The target is a putative adenylate kinase from a Euryarchaeota archaeon.

Target sequence: MLVALTGTPGTGKSTVAAELARRGYTVVLLDRFAEEHKLISGFDAARGTKEVDVEALDRELRVPAKVGFLVAHYAHRLSVNLAIVLRCHPKVLADRLRARGWPDAKVRENVEAEAIDVITQEAVARLPFVYEIDTTSSTTEATATAALEILQGKVQGREPGRLDWSGEVLSWF

Starting minibinder sequence: MLSLEERIERLREFLRRVLRRSGRRTPRAMKGKIRRLFRRLLERFGDDPFDDDAFDAFFDRIIAYA

Co-folded model of the target and the binder:
Amino acid sequence: MLVALTGTPGTGKSTVAAELARRGYTVVLLDRFAEEHKLISGFDAARGTKEVDVEALDRELRVPAKVGFLVAHYAHRLSVNLAIVLRCHPKVLADRLRARGWPDAKVRENVEAEAIDVITQEAVARLPFVYEIDTTSSTTEATATAALEILQGKVQGREPGRLDWSGEVLSWF
Amino acid sequence: MLSLEERIERLREFLRRVLRRSGRRTPRAMKGKIRRLFRRLLERFGDDPFDDDAFDAFFDRIIAYA
Repeated sequence: MLVALTGTPGTGKSTVAAELARRGYTVVLLDRFAEEHKLISGFDAARGTKEVDVEALDRELRVPAKVGFLVAHYAHRLSVNLAIVLRCHPKVLADRLRARGWPDAKVRENVEAEAIDVITQEAVARLPFVYEIDTTSSTTEATATAALEILQGKVQGREPGRLDWSGEVLSWF
Repeated sequence: MLSLEERIERLREFLRRVLRRSGRRTPRAMKGKIRRLFRRLLERFGDDPFDDDAFDAFFDRIIAYA
């Protein structure tokens, strides 16, 4: 079973992936895999992330485990069984990205994408099983536990569409 | 004090900006979300009832340049 752990930069994918690995789960950091296999095609300035040949990555990736977490903001575009989308309130996400030292334009572009659920909408259009975890006020440990609960079928309250930042978006106009 | 028309144009510009940096299929995957956002804009700032033809025209202008 392959699980996409996806979300906008700053929602906590890397720290949750490290916690899942610490708990003994197979985790593949897709950007690292793409670098090692020379699948980087450029840089996505809007998101501050590397541009990856996702189709080639999907063809080359092999995960010899019962359960594998595929970690990247594009992980939901791979041949996965389900997606877990990490979400974060736009104001908190802005603070996290500023703390990384990202310039204001780069912060704004990622906050805007999170505010209209871009990754969730891409995932639901492609996959039959998509769930969301709000990381706004959650610890890394609680988020990792929630991801594992989803794999156990404990999905109540985690259905896509429950986390809606549209009120924040409309306040911008 | 923005008119409803000005707010609609700003929402369109915002959506085009966000979706231009996304994958080719993302704008159509977003159609349902964009419809709900457009409806909420009209509810908050306008008196006009939601009109599917007006939404389709709005959406088509977003995807024509995405």

All structures, and all judgments of whether a change helps, harms or preserves binding, are computed rather than measured.

The first candidate carries L2N, M30A and R40E. Binder Leu2 grazes target Phe173, Met30 rests on target Ile116, Val118 and Gln121, and Arg40 forms a salt bridge with target Asp164. In this variant, the predicted interaction is greatly weakened. Ala30 reaches only target Gln121, and Glu40 shifts to target Leu170. Repulsion between the new glutamate and Asp164 may contribute.

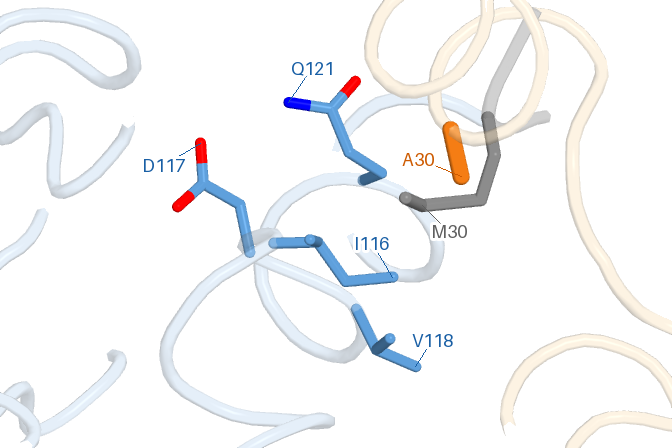
M30A beside target Ile116, Val118 and Gln121, with the old side chain gray, the new one orange and target residues blue. Throughout, dashed lines are the polar contacts of just the one model drawn; the description keeps to bonds found in a majority of the models.

Next come L11F, A29Y and L41I. The binder's two leucines touch target Phe173 and Leu170 respectively, while Ala29 skims target Gln121 and Ala125. Predicted affinity is about level, so the starting design remains the current lead. Phe11 and Ile41 keep their partners and Tyr29 meets target Glu122 and Ala125, suggesting some tolerance for hydrophobic exchanges.

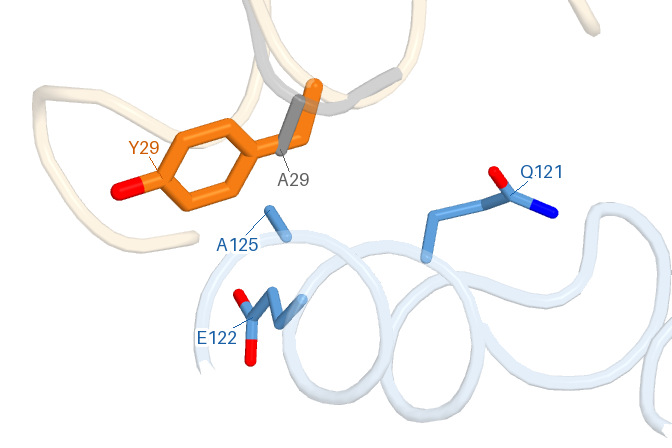
A29Y with target Gln121, Glu122 and Ala125.

R21Y, G23N and A29N replace a binder arginine paired with target Glu109 and two residues that scarcely reach the target. If they are applied, binding is expected to fall. Tyr21 lies against target Glu109, Asn110 and Ala113, hydrogen bonding to Asn110, but hydrogen bonds to target Glu122 and Ser166 disappear elsewhere. The cost cannot be assigned to one substitution.

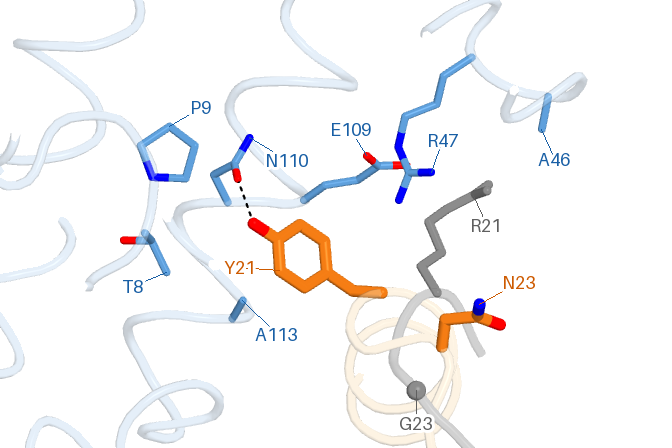
R21Y and G23N near target Arg47, Glu109, Asn110 and Ala113.

Another candidate combines L11V, R21K, M30F and L37E. The first three sites contact target Phe173, Glu109 and Ile116 respectively, and binder Leu37 covers target Ser166, Val169 and Leu170. The modelled interaction is much weaker, and no reliable bound arrangement emerges. Placing a carboxylate against that largely nonpolar patch is a plausible cause.

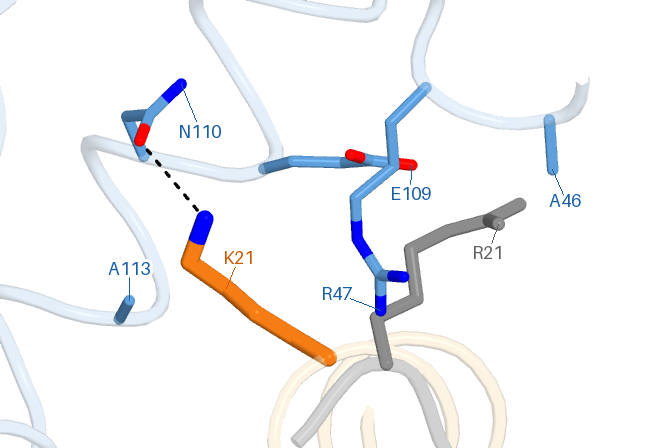
R21K near target Glu109, Asn110 and Ala113.

Now consider F14L, R21W and R40K. Binder Phe14 sits among target Glu112, Ile116, Val169, Trp172 and Phe173, while the arginines pair with target Glu109 and Asp164. This variant gives a predicted affinity gain and becomes the current lead.

Leu14 keeps most of the old packing, and Lys40 keeps the salt bridge. Trp21 spreads across target Thr8, Ala46, Arg47, Glu109, Ala113, Val118 and Ile119, with a hydrogen bond to target Asn110 and another from its backbone to Arg47. The broad indole ring may bury enough surface to outweigh the lost charge pair, although it is not tested alone.

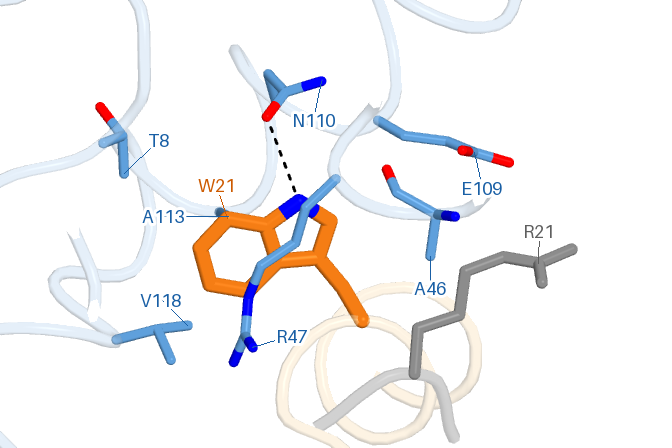
R21W among target Thr8, Arg47, Glu109, Asn110, Ala113 and Val118.

On that background come S22A, P27N, A29P and M30L. Binder Ser22 and Ala29 touch the target only lightly, Pro27 has no lasting partner, and Met30 lies by target Ile116, Val118 and Gln121. With these substitutions, predicted binding rises, and all four pass into the current lead.

Asn27 now reaches target Ala125, and Pro29 fits against target Gln121, Val124 and Ala125, although Leu30 retains only Gln121. Proline is often comfortable at the start of a helix, so it may steady the binder's second helix while supplying a nonpolar contact.

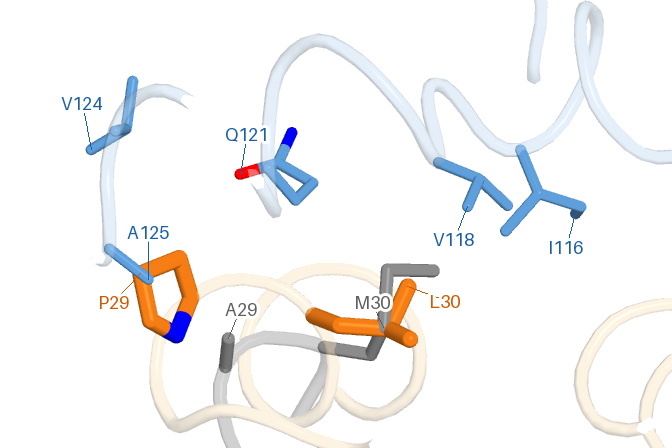
M30L and A29P with target Ile116, Val118, Gln121, Val124 and Ala125.

The next candidate has R17K, V18F, K33R and L37V. Binder Arg17 pairs with target Glu112, Val18 nestles against target Glu112, Ala113 and Ile116, Lys33 bridges target Asp117 and Asp164, and Leu37 covers target Val169 and Leu170. The computed interaction is sharply weakened, with no dependable placement of the binder. A phenyl ring may be too large for the valine's space.

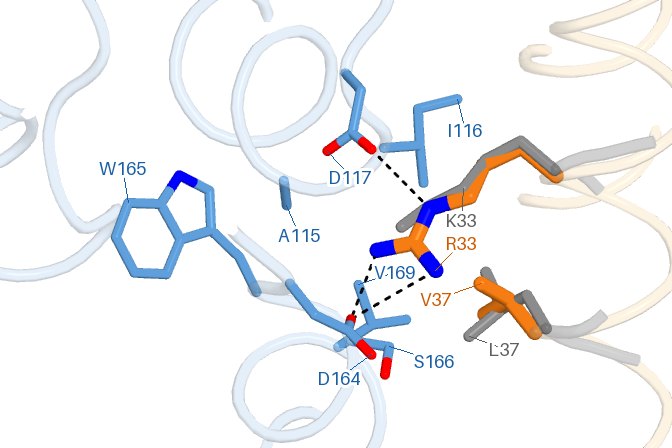
K33R and L37V near target Ile116, Asp117, Asp164 and Val169.

L15Y, A22L and P29N alter binder Leu15, which touches target Ile116, Ala22, which brushes target Val118, and Pro29, which meets target Gln121, Val124 and Ala125. The result is a large predicted affinity loss. Leu22 settles on Val118, but Asn29 keeps only Gln121, and binder positions 14 and 15 both leave Ile116. Poorer nonpolar packing is a likely explanation.

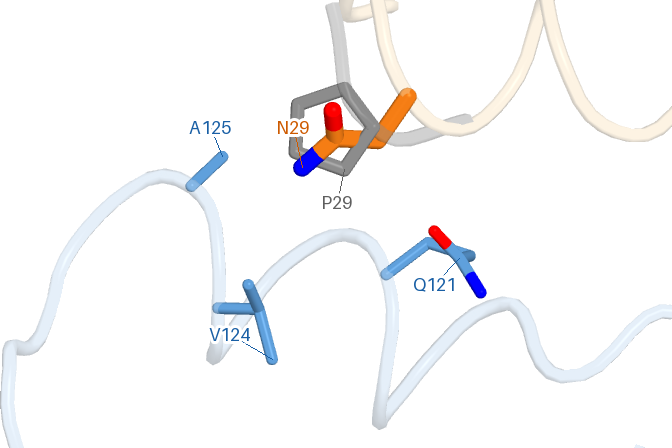
P29N with target Gln121, Val124 and Ala125.

Take L11T, P29F, L37F and K40Y, at binder sites facing target Phe173, Val124, Val169 and Asp164 respectively. If these are applied, binding is expected to drop steeply. Thr11 hardly reaches Phe173, Phe29 touches only target Ala125, and Tyr40 cannot form the salt bridge, while Phe37 keeps its partners. Several losses probably add up.

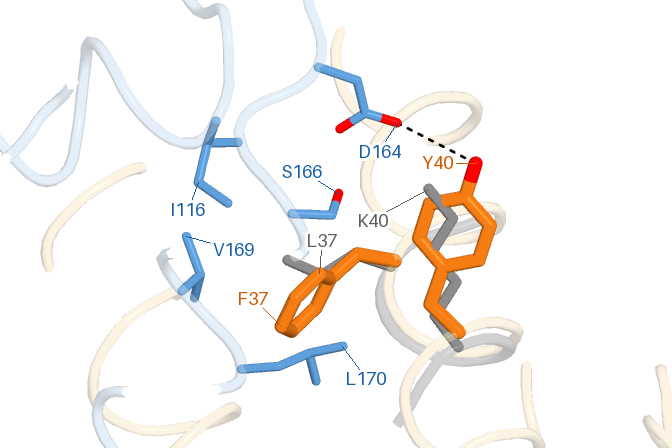
L37F and K40Y beside target Asp164, Ser166, Val169 and Leu170.

L2V, R7T, R10V and K33R change three binder residues around target Phe173, plus the lysine between target Asp117 and Asp164. In this variant, the predicted interaction is weakened. Arg33 keeps both salt bridges and adds hydrogen bonds to target Ala115 and Ser166, but Val2 loses contact and Thr7 lacks the hydrogen bond to Phe173's backbone. Binder Leu15 and Val18 also lose packing, which may outweigh the added bonds.

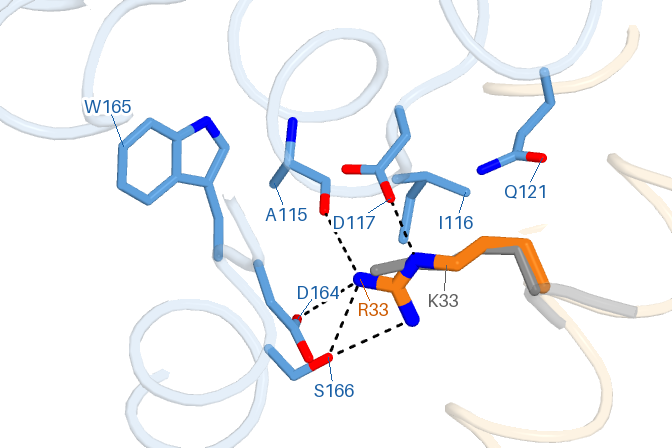
K33R among target Ala115, Asp117, Asp164 and Ser166.

L14K, R17M and K33L replace the binder leucine beside target Ile116, Trp172 and Phe173 and the partners of target Glu112, Asp117 and Asp164. Predicted affinity suffers a large loss, and the complex cannot be modelled with confidence. The chemistry seems reversed, with a charge facing nonpolar groups and nonpolar groups facing acids.

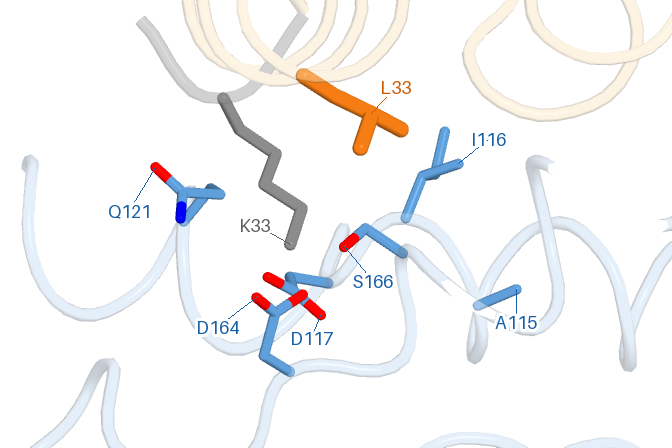
K33L near target Ile116, Asp117 and Asp164.

Another candidate introduces R10H, L14Q, V18H and R25H. Binder Arg10 leans on target Phe173, Leu14 and Val18 share target Ile116, and Arg25 pairs with target Glu122 despite lying near target Arg77. With these changes, computed binding goes far down, and the binder's position is uncertain. Polar side chains around Ile116 would probably shed water without adequate compensation.

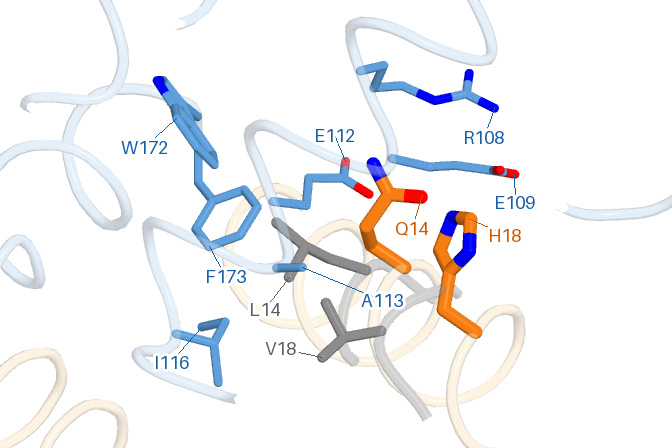
L14Q and V18H, overlaid on the earlier design's pose, near target Glu112, Ala113, Ile116 and Trp172.

R7M, W21F and P29T affect the binder's hydrogen bond to target Phe173, its broadly packed tryptophan and its proline by target Val124. Here the modelled interaction is weakened. Met7 still touches Phe173, and Thr29 keeps the proline's partners while adding a hydrogen bond to target Gln121. Phe21 loses target Thr8, Glu109 and Ile119 and the bond to target Asn110, suggesting that the indole's size and NH group both matter.

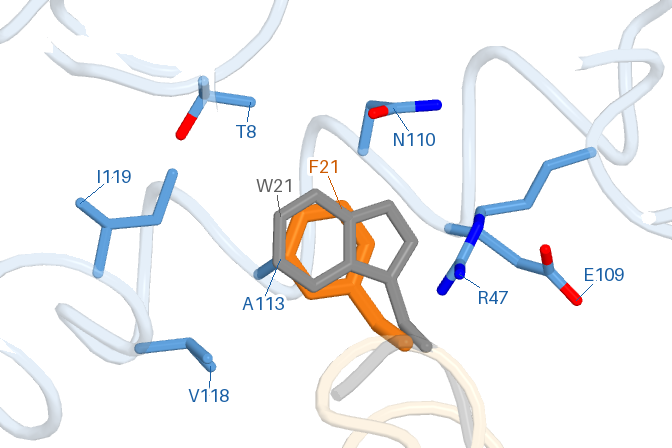
W21F among target Thr8, Arg47, Asn110, Ala113 and Ile119.

Next are R7A, L41V and D52E. Binder Arg7 hydrogen bonds to target Phe173, Leu41 touches target Leu170 and Phe173, and Asp52 has no stable target contact. Predicted affinity is roughly unchanged, and the current lead stays. Ala7 only grazes Phe173, Val41 gives up Leu170, and binder Ala22 and Thr26 gain hydrogen bonds to target Arg47 and Glu122. The Arg7 bond therefore appears dispensable in this setting.

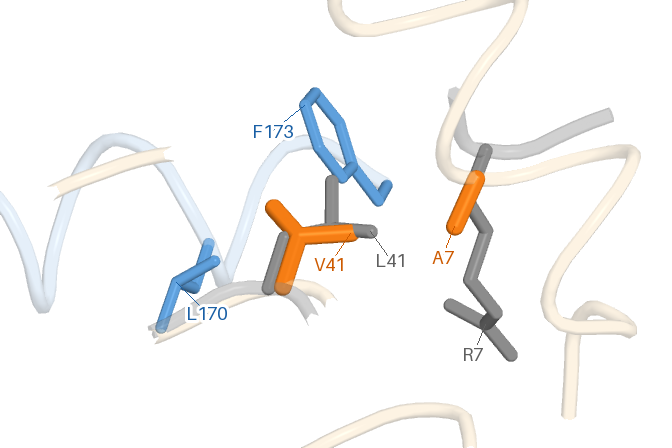
L41V and R7A with target Leu170 and Phe173.

R17N, L41Y and F45L replace the binder's salt bridge partner for target Glu112 and two residues near target Leu170. If they are applied, predicted binding falls substantially. Asn17 hydrogen bonds to Glu112 and Tyr41 to the backbone of target Phe173, while Leu45 makes no lasting contact and binder Leu14 leaves target Trp172. Neutral hydrogen bonds may poorly replace the charge pair and packing.

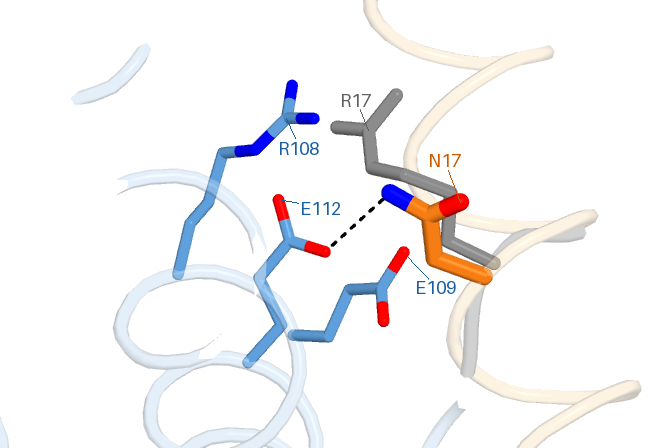
R17N with target Arg108, Glu109 and Glu112.

Consider L2I, G23I, K40L and L41R. Binder Leu2 touches target Phe173, Gly23 skims target Arg47, Lys40 pairs with target Asp164, and Leu41 covers target Leu170 and Phe173. The predicted interaction is severely weakened, leaving no trustworthy structure. Swapping the charged and nonpolar roles of binder positions 40 and 41 probably mismatches both, and the loop may miss its flexible glycine.

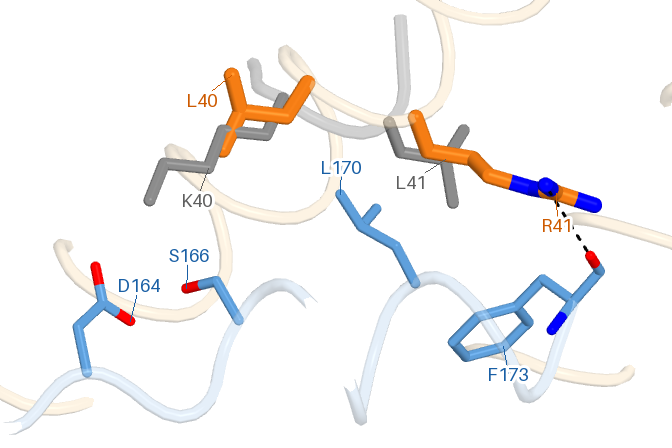
L41R and K40L near target Asp164, Ser166, Leu170 and Phe173.

L11S, L15E, L30M and K40P change binder residues that contact target Phe173, Ile116, Gln121 and Asp164 respectively. This candidate shows a large loss of predicted affinity, and its docking is unresolved. Likely liabilities are polar groups on the hydrophobic face and a proline well inside a helix, where it interrupts backbone hydrogen bonding.

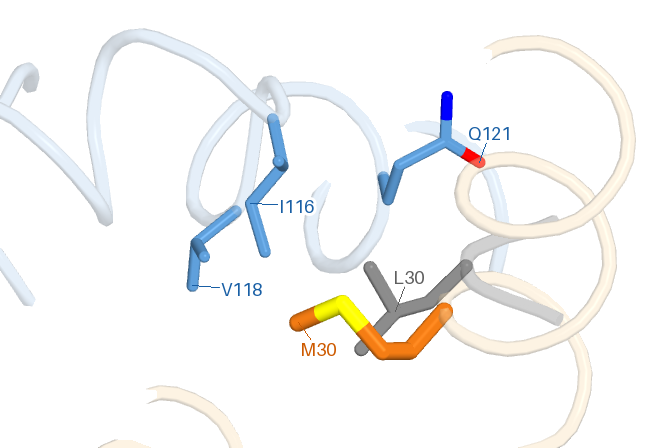
L30M near target Ile116, Val118 and Gln121.

R10Y, L11V, V18I and K33L involve two binder residues on target Phe173, the valine by target Ala113 and Ile116, and the lysine bridging target Asp117 and Asp164. With them, binding is expected to decline greatly. Tyr10 and Val11 still touch Phe173, but Ile18 keeps only Ile116 and Leu33 only target Gln121. Losing the lysine's salt bridges and the valine's snug fit could both contribute.

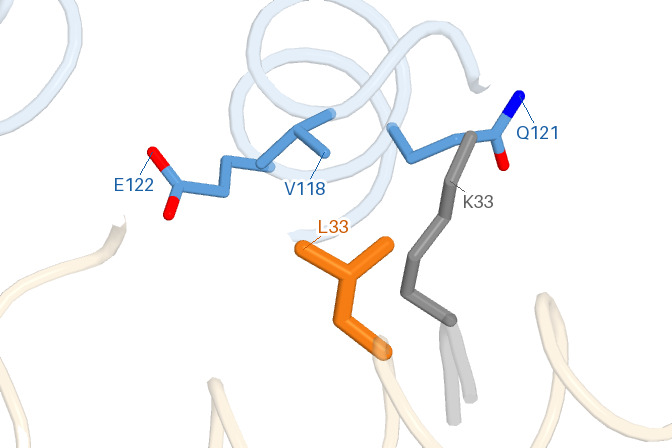
K33L, with the old binder overlaid on the new pose, near target Val118, Gln121 and Glu122.

The best design overall carries F14L, R21W, S22A, P27N, A29P, M30L and R40K. It is predicted to bind better than the start, with a confidently modelled interface.

Final sequence: MLSLEERIERLRELLRRVLRWAGRRTNRPLKGKIRRLFRKLLERFGDDPFDDDAFDAFFDRIIAYA

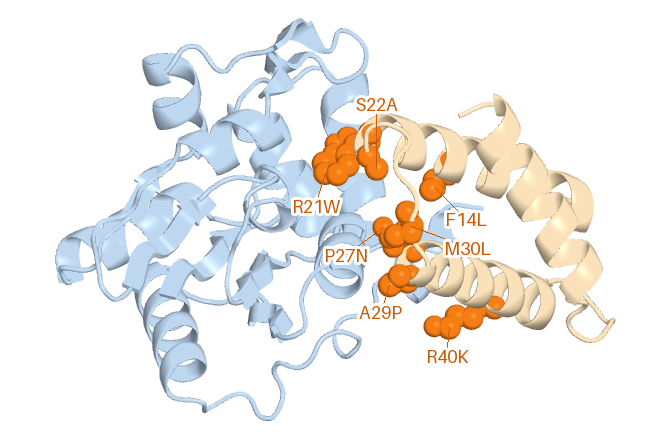
The whole final complex, with the target pale blue, the binder pale orange and side chains that differ from the start as orange spheres.

The predictions favor a hydrophobic binder face, with leucines at 11, 14, 15, 37 and 41 and a compact valine at 18 covering target Ile116, Val169, Leu170, Trp172 and Phe173. They favor tryptophan at binder position 21, reaching target Asn110 and Ile119, and proline at 29 against target Val124 and Ala125. Around this face they prefer positive side chains, with binder Arg17 at target Glu112, Lys33 between target Asp117 and Asp164, and Lys40 at Asp164.

They disfavor polar or charged groups on the hydrophobic face, larger residues at binder position 18, removal of those positive charges, and proline in mid-helix. Because every candidate changes several residues together, each of these preferences remains an inference.